Student: An arginine sits in a loop beside the hydrophobic strands of our target, a PAS domain-containing protein from Ochrophyta. How does the nanobody meet it?

Target sequence: MQTLQSAQRSFCITDPSLKDNPIVYASASFLSTTGYPLDEVIGKNCRFLQGPGTFPGTVAELAKGIAEGTDTTVTILNYKKDGTPFWNQLFVASLRDINKRVVNYVGVQIPVAGPLPKPGDEPVPFPAKEAKDAPKADGS

Starting nanobody: QLQLVESGGGLVQAGGSLRLSCTASGSYELMGWFRQGPGKEREFVAYIIVDNGSTYYADSVKGRFTISRDNAKNTLYLQMNSLKSEDTAVYYCAAITKSPEEPFVWGKGTRVTVSS

Tutor: That is target Arg9, which hydrogen-bonds to the backbone of binder Thr97 and Lys98, numbering each chain sequentially. Binder Leu30, Ile96 and Phe104 cover the strands nearby. Every structure here, and every gain or loss, is computed rather than measured.

Student: Binder Asn52 grazes target Tyr25, and binder Ile96 rests on target Arg9, Phe11 and Val108. Does N52F with I96L weaken binding?

Tutor: Yes, it is predicted to be weaker, with no reliable placement on the target. Phenylalanine may be too bulky there, but this mutant cannot separate the edits.

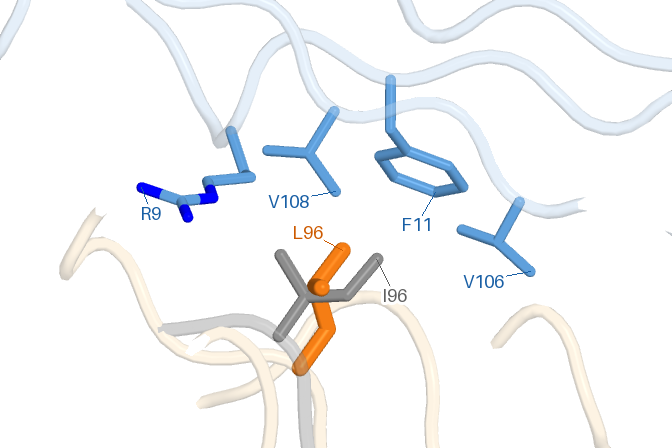
I96L near target Arg9, Phe11 and Val108, with the old side chain gray, the new one orange and target residues blue. Here and below, any dashes link polar atoms that lie close in one sampled model; the text goes by what most predictions agree on, which may be fewer bonds.

Student: Binder Leu30 contacts target Phe11 and Val106, Ser99 brushes target Arg9 and Ile110, and Phe104 covers target Phe91, Ala93 and Val108. Should L30V, S99D and F104L keep, gain or lose binding?

Tutor: They are expected to lose a great deal, and the pose is uncertain. Shrinking two hydrophobic side chains may leave gaps over the strands.

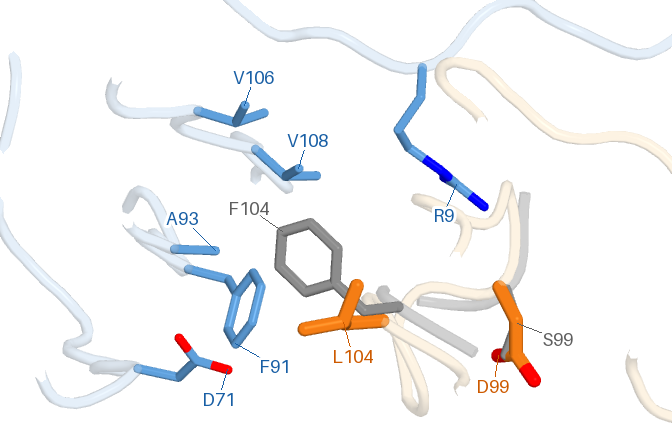
F104L and S99D with target Arg9, Phe91, Ala93 and Val108.

Student: Binder Ile49 lies against target Ile13 and Tyr25. Is I49L, with I96L and F104N at the positions sharing target Val108, likely to make the binder stickier?

Tutor: No, far less sticky in the prediction, with no dependable pose. Small, polar asparagine is probably a poor substitute for a ring on that hydrophobic patch.

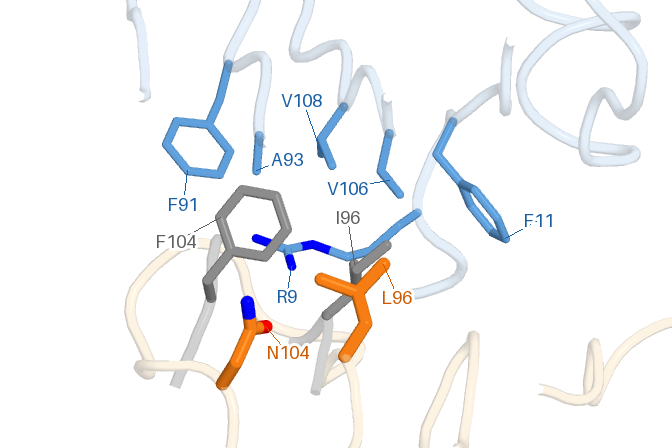
I96L and F104N with target Phe11, Phe91 and Val108.

Student: I96Y and K98D change two binder residues touching target Arg9. Is that mutant stronger or weaker?

Tutor: Much weaker, by the estimate, and its contacts are unclear. Tyrosine might crowd target Phe11, though the charge reversal could also matter.

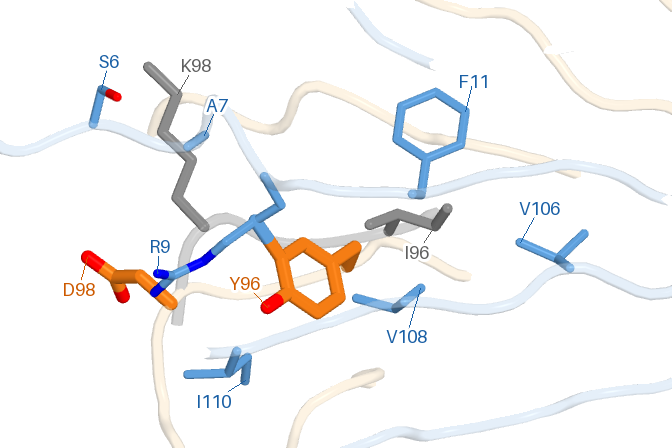
I96Y and K98D with target Arg9, Phe11 and Val108.

Student: Binder Tyr47 lies on target Ile13 and Leu95 and hydrogen-bonds to target Asn104. Does Y47T, with K98W beside target Arg9, weaken binding?

Tutor: Yes, predicted binding falls sharply, and no convincing complex emerges. Threonine probably cannot reach tyrosine's partners, and tryptophan may be awkward in the loop.

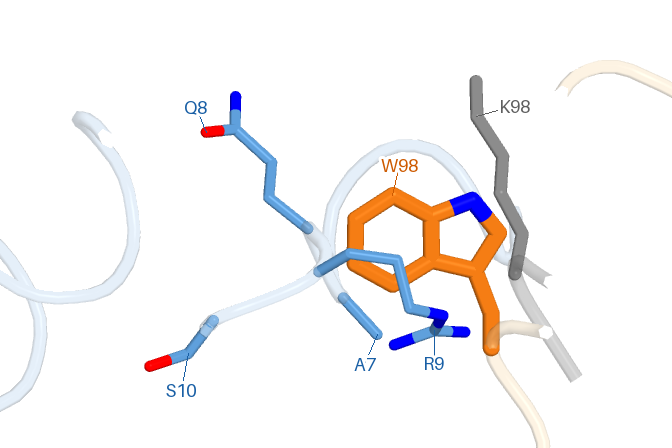
K98W, laid onto the earlier design's pose, near target Ala7, Gln8 and Arg9.

Student: Binder Glu29, like Ile96, leans on target Arg9 and Phe11. Would E29D with I96L keep, gain or lose binding?

Tutor: It is predicted to gain, replacing the start as the best design so far. Binder Asp29 touches target Gln8 and Phe11 and hydrogen-bonds to the target's Arg9 backbone. Binder Leu96 keeps isoleucine's partners, and Tyr47 adds packing against target Asn104. The shorter acid may position its carboxylate better. Evidently I96L is tolerable here, so its earlier companions may explain those losses.

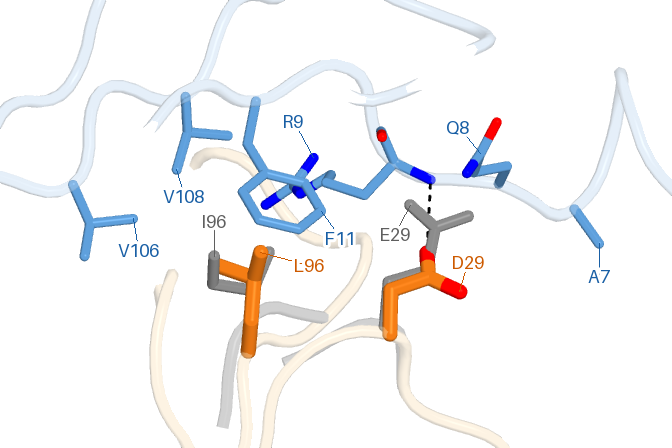
E29D and I96L with target Gln8, Arg9, Phe11 and Val108.

Student: In that design, binder Val50 has no lasting contact, Lys98 touches target Ala7, and the Lys98 and Ser99 backbones bond to target Arg9. Do V50G, K98A and S99T make it stickier?

Tutor: No, it is modelled as far less sticky. Binder Ala98 touches target Leu4 and Arg9, Thr99 skims target Ile110, and both backbone bonds vanish. Binder Pro100 reaches target Gln89, while Phe104 leaves target Phe91. The loop may shift, or glycine may loosen the nanobody's fold.

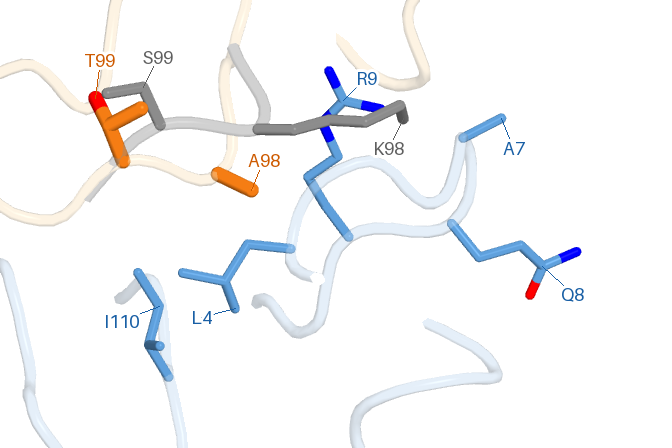
K98A and S99T with target Leu4, Arg9 and Ile110.

Student: Binder Asp51 grazes target Gln8 and Tyr25, Thr97 bonds through its backbone to target Arg9, and Glu101 has no regular partner. With D51S, T97P and E101D, is the mutant stronger or weaker than the best design so far?

Tutor: Stronger, the prediction says, and all three edits carry forward. Binder Ser51 hydrogen-bonds to target Gln8 and Tyr25, Pro97 keeps the backbone bond, and Asp101 brushes target Arg9 and Ile110. Binder Glu102 adds a backbone bond to target Arg9, and Phe104 gains contact with target Val108, while binder Pro100 and Pro103 release target Ile110 and Phe91, respectively. Serine's compact hydroxyl may fit better and proline may steady the loop, but neither effect is isolated.

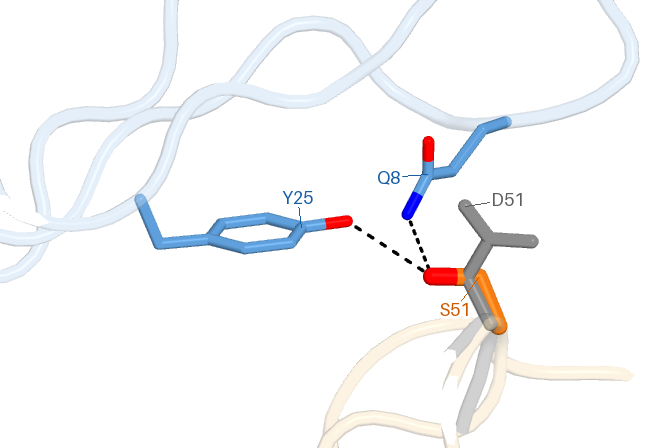
D51S with target Gln8 and Tyr25.

Student: Binder Tyr47 still bonds to target Asn104, and Asn52 just reaches target Tyr25. Do Y47F and N52M make a weaker binder?

Tutor: Yes, much weaker as computed, without a trustworthy pose. Phenylalanine keeps the ring but lacks the hydroxyl, suggesting that bond matters, although methionine could contribute.

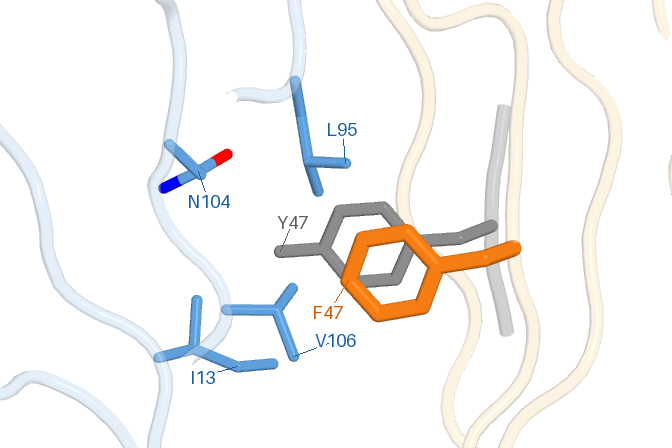
Y47F with target Ile13, Leu95 and Asn104.

Student: Binder Leu30 and Leu96 both press on target Phe11. Should L30Q with L96V keep, gain or lose binding?

Tutor: A large loss is expected, with the placement unresolved. Glutamine brings polarity to a greasy surface, and valine may be too short to cover it.

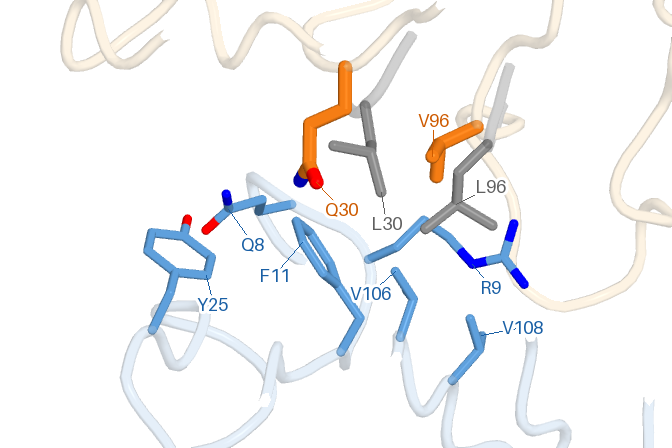
L96V and L30Q, laid onto the earlier design's pose, near target Phe11, Val106 and Val108.

Student: Suppose L30Q comes with S51Y and K98W. Binder Ser51 bonds to target Gln8 and Tyr25, while Lys98 now only skims the target's Arg9 loop. Is that stickier?

Tutor: No, far less sticky by prediction, and no clear pose appears. Besides the polar glutamine, two large rings may crowd the site's edge.

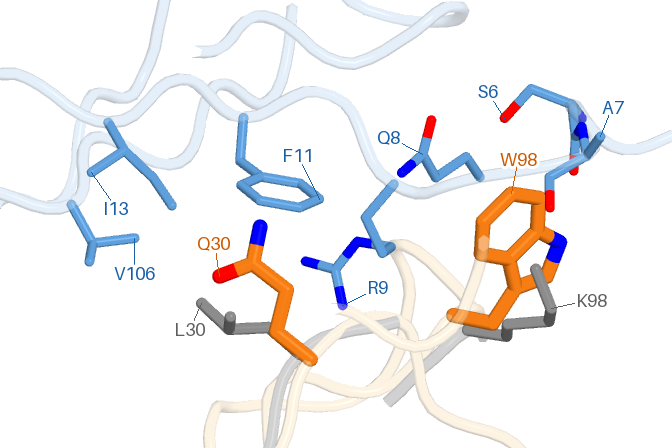
K98W and L30Q, laid onto the earlier design's pose, near target Arg9, Phe11 and Val106.

Student: Binder Asp29 and Glu102 hydrogen-bond with target Arg9, and Leu96 covers target Phe11 and Val108. Is the D29T, L96D and E102Q mutant stronger or weaker?

Tutor: Far weaker in the model, with no reliable contacts to inspect. Burying aspartate's charge against hydrophobic residues is a plausible cause.

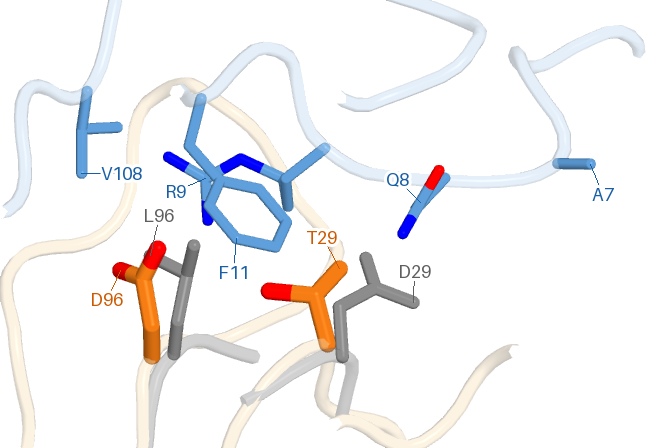
L96D and D29T, laid onto the earlier design's pose, near target Arg9, Phe11 and Val108.

Student: S51F replaces the serine bonded to target Gln8 and Tyr25, and D101L the aspartate brushing target Arg9 and Ile110. Do they weaken binding?

Tutor: Yes, the predicted drop is steep, and the binder has no settled position. Phenylalanine cannot make serine's hydrogen bonds and may not fit its space.

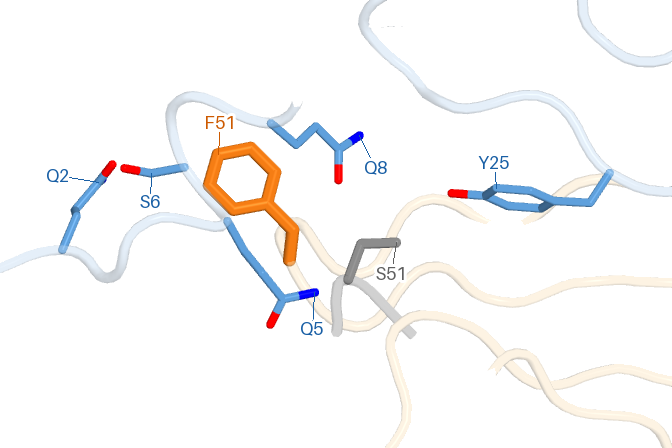
S51F with target Gln8 and Tyr25.

Student: S51G changes that same serine, and F104L the ring now on target Phe91, Val106 and Val108. Is binding kept, gained or lost?

Tutor: Much is expected to be lost, and the arrangement is uncertain. Crowding seems unlikely here; the missing hydroxyl, the missing ring or both may be responsible.

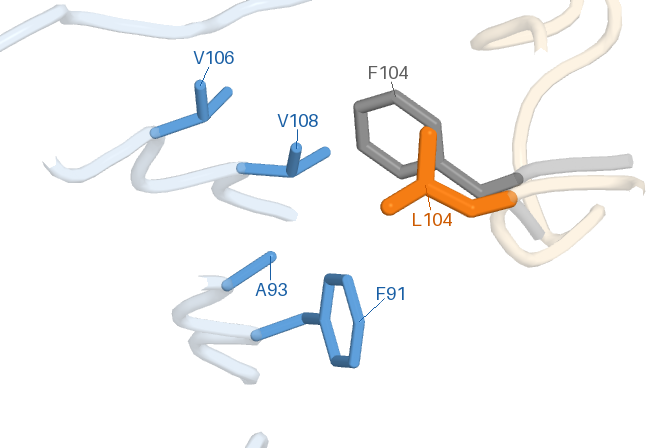
F104L with target Phe91, Val106 and Val108.

Student: Binder Tyr47 contacts target Ile13, Leu95 and Asn104, and Ser99 bonds through its backbone to target Arg9. Would Y47R with S99T be stickier?

Tutor: No, it is computed to be far less sticky, with no credible pose. Arginine may suit those hydrophobic neighbours poorly. S99T also appears in an earlier loss, so it could share the blame.

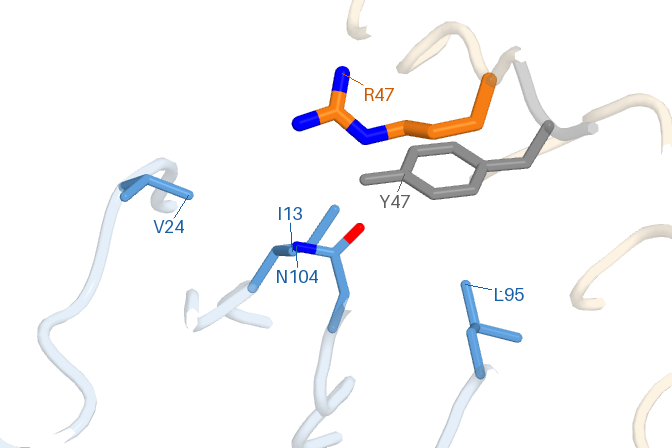
Y47R with target Ile13, Leu95 and Asn104.

Student: Binder Lys98 lightly touches target Gln5, Ala7, Gln8 and Arg9, and Pro100 grazes target Arg9. Is K98A with P100G stronger or weaker than the best design so far?

Tutor: It is predicted to be stronger, and both edits stay. Binder Ala98 skims target Gln8 and Arg9. Binder Gly100 gains a backbone bond to that arginine, while Ser99 loses its own. Glycine's flexibility may let the loop turn toward it. The earlier loss involving K98A may therefore reflect its companions or the different loop.

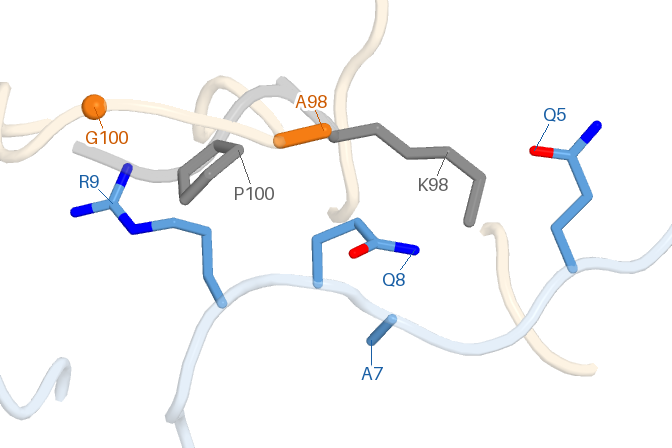
K98A and P100G with target Gln5, Ala7, Gln8 and Arg9.

Student: Which design is best overall?

Tutor: That one, carrying E29D, D51S, I96L, T97P, K98A, P100G and E101D. It is predicted to bind far better than the start, with a confidently modelled interface.

Final sequence: QLQLVESGGGLVQAGGSLRLSCTASGSYDLMGWFRQGPGKEREFVAYIIVSNGSTYYADSVKGRFTISRDNAKNTLYLQMNSLKSEDTAVYYCAALPASGDEPFVWGKGTRVTVSS

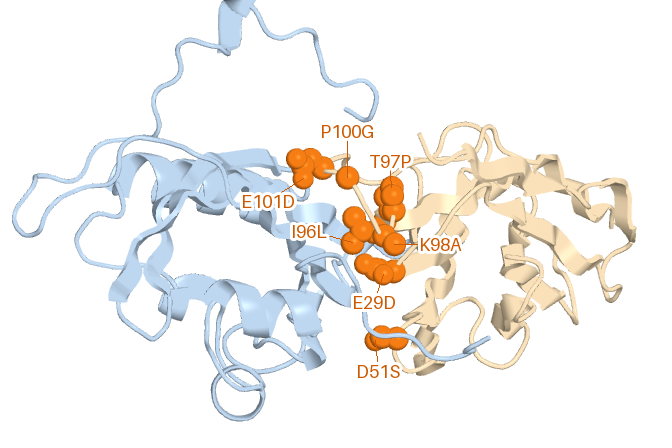
The final complex, with the target pale blue, the binder pale orange and side chains that differ from the start as orange spheres.

Student: So what does this target want from a binder?

Tutor: The predictions favor hydrophobic cover for the strands: binder Leu30 and Leu96 on target Phe11, Phe104 on target Phe91, and Tyr47 on target Ile13 and Leu95, with its hydroxyl available to target Asn104. Binder Phe34 and Phe44 also cover target Leu95, and Glu41 forms salt bridges with target Arg96 and Lys100, though no edit tests those three.

At the edge, they favor small polar side chains at binder positions 29 and 51, and a loop offering backbone bonds to target Arg9, here from binder Pro97, Gly100 and Glu102. Since the edits come in groups, each preference is an inference. The pattern argues against polar or smaller residues at binder positions 30, 96 and 104, large rings at 51 or 98, and replacing Tyr47.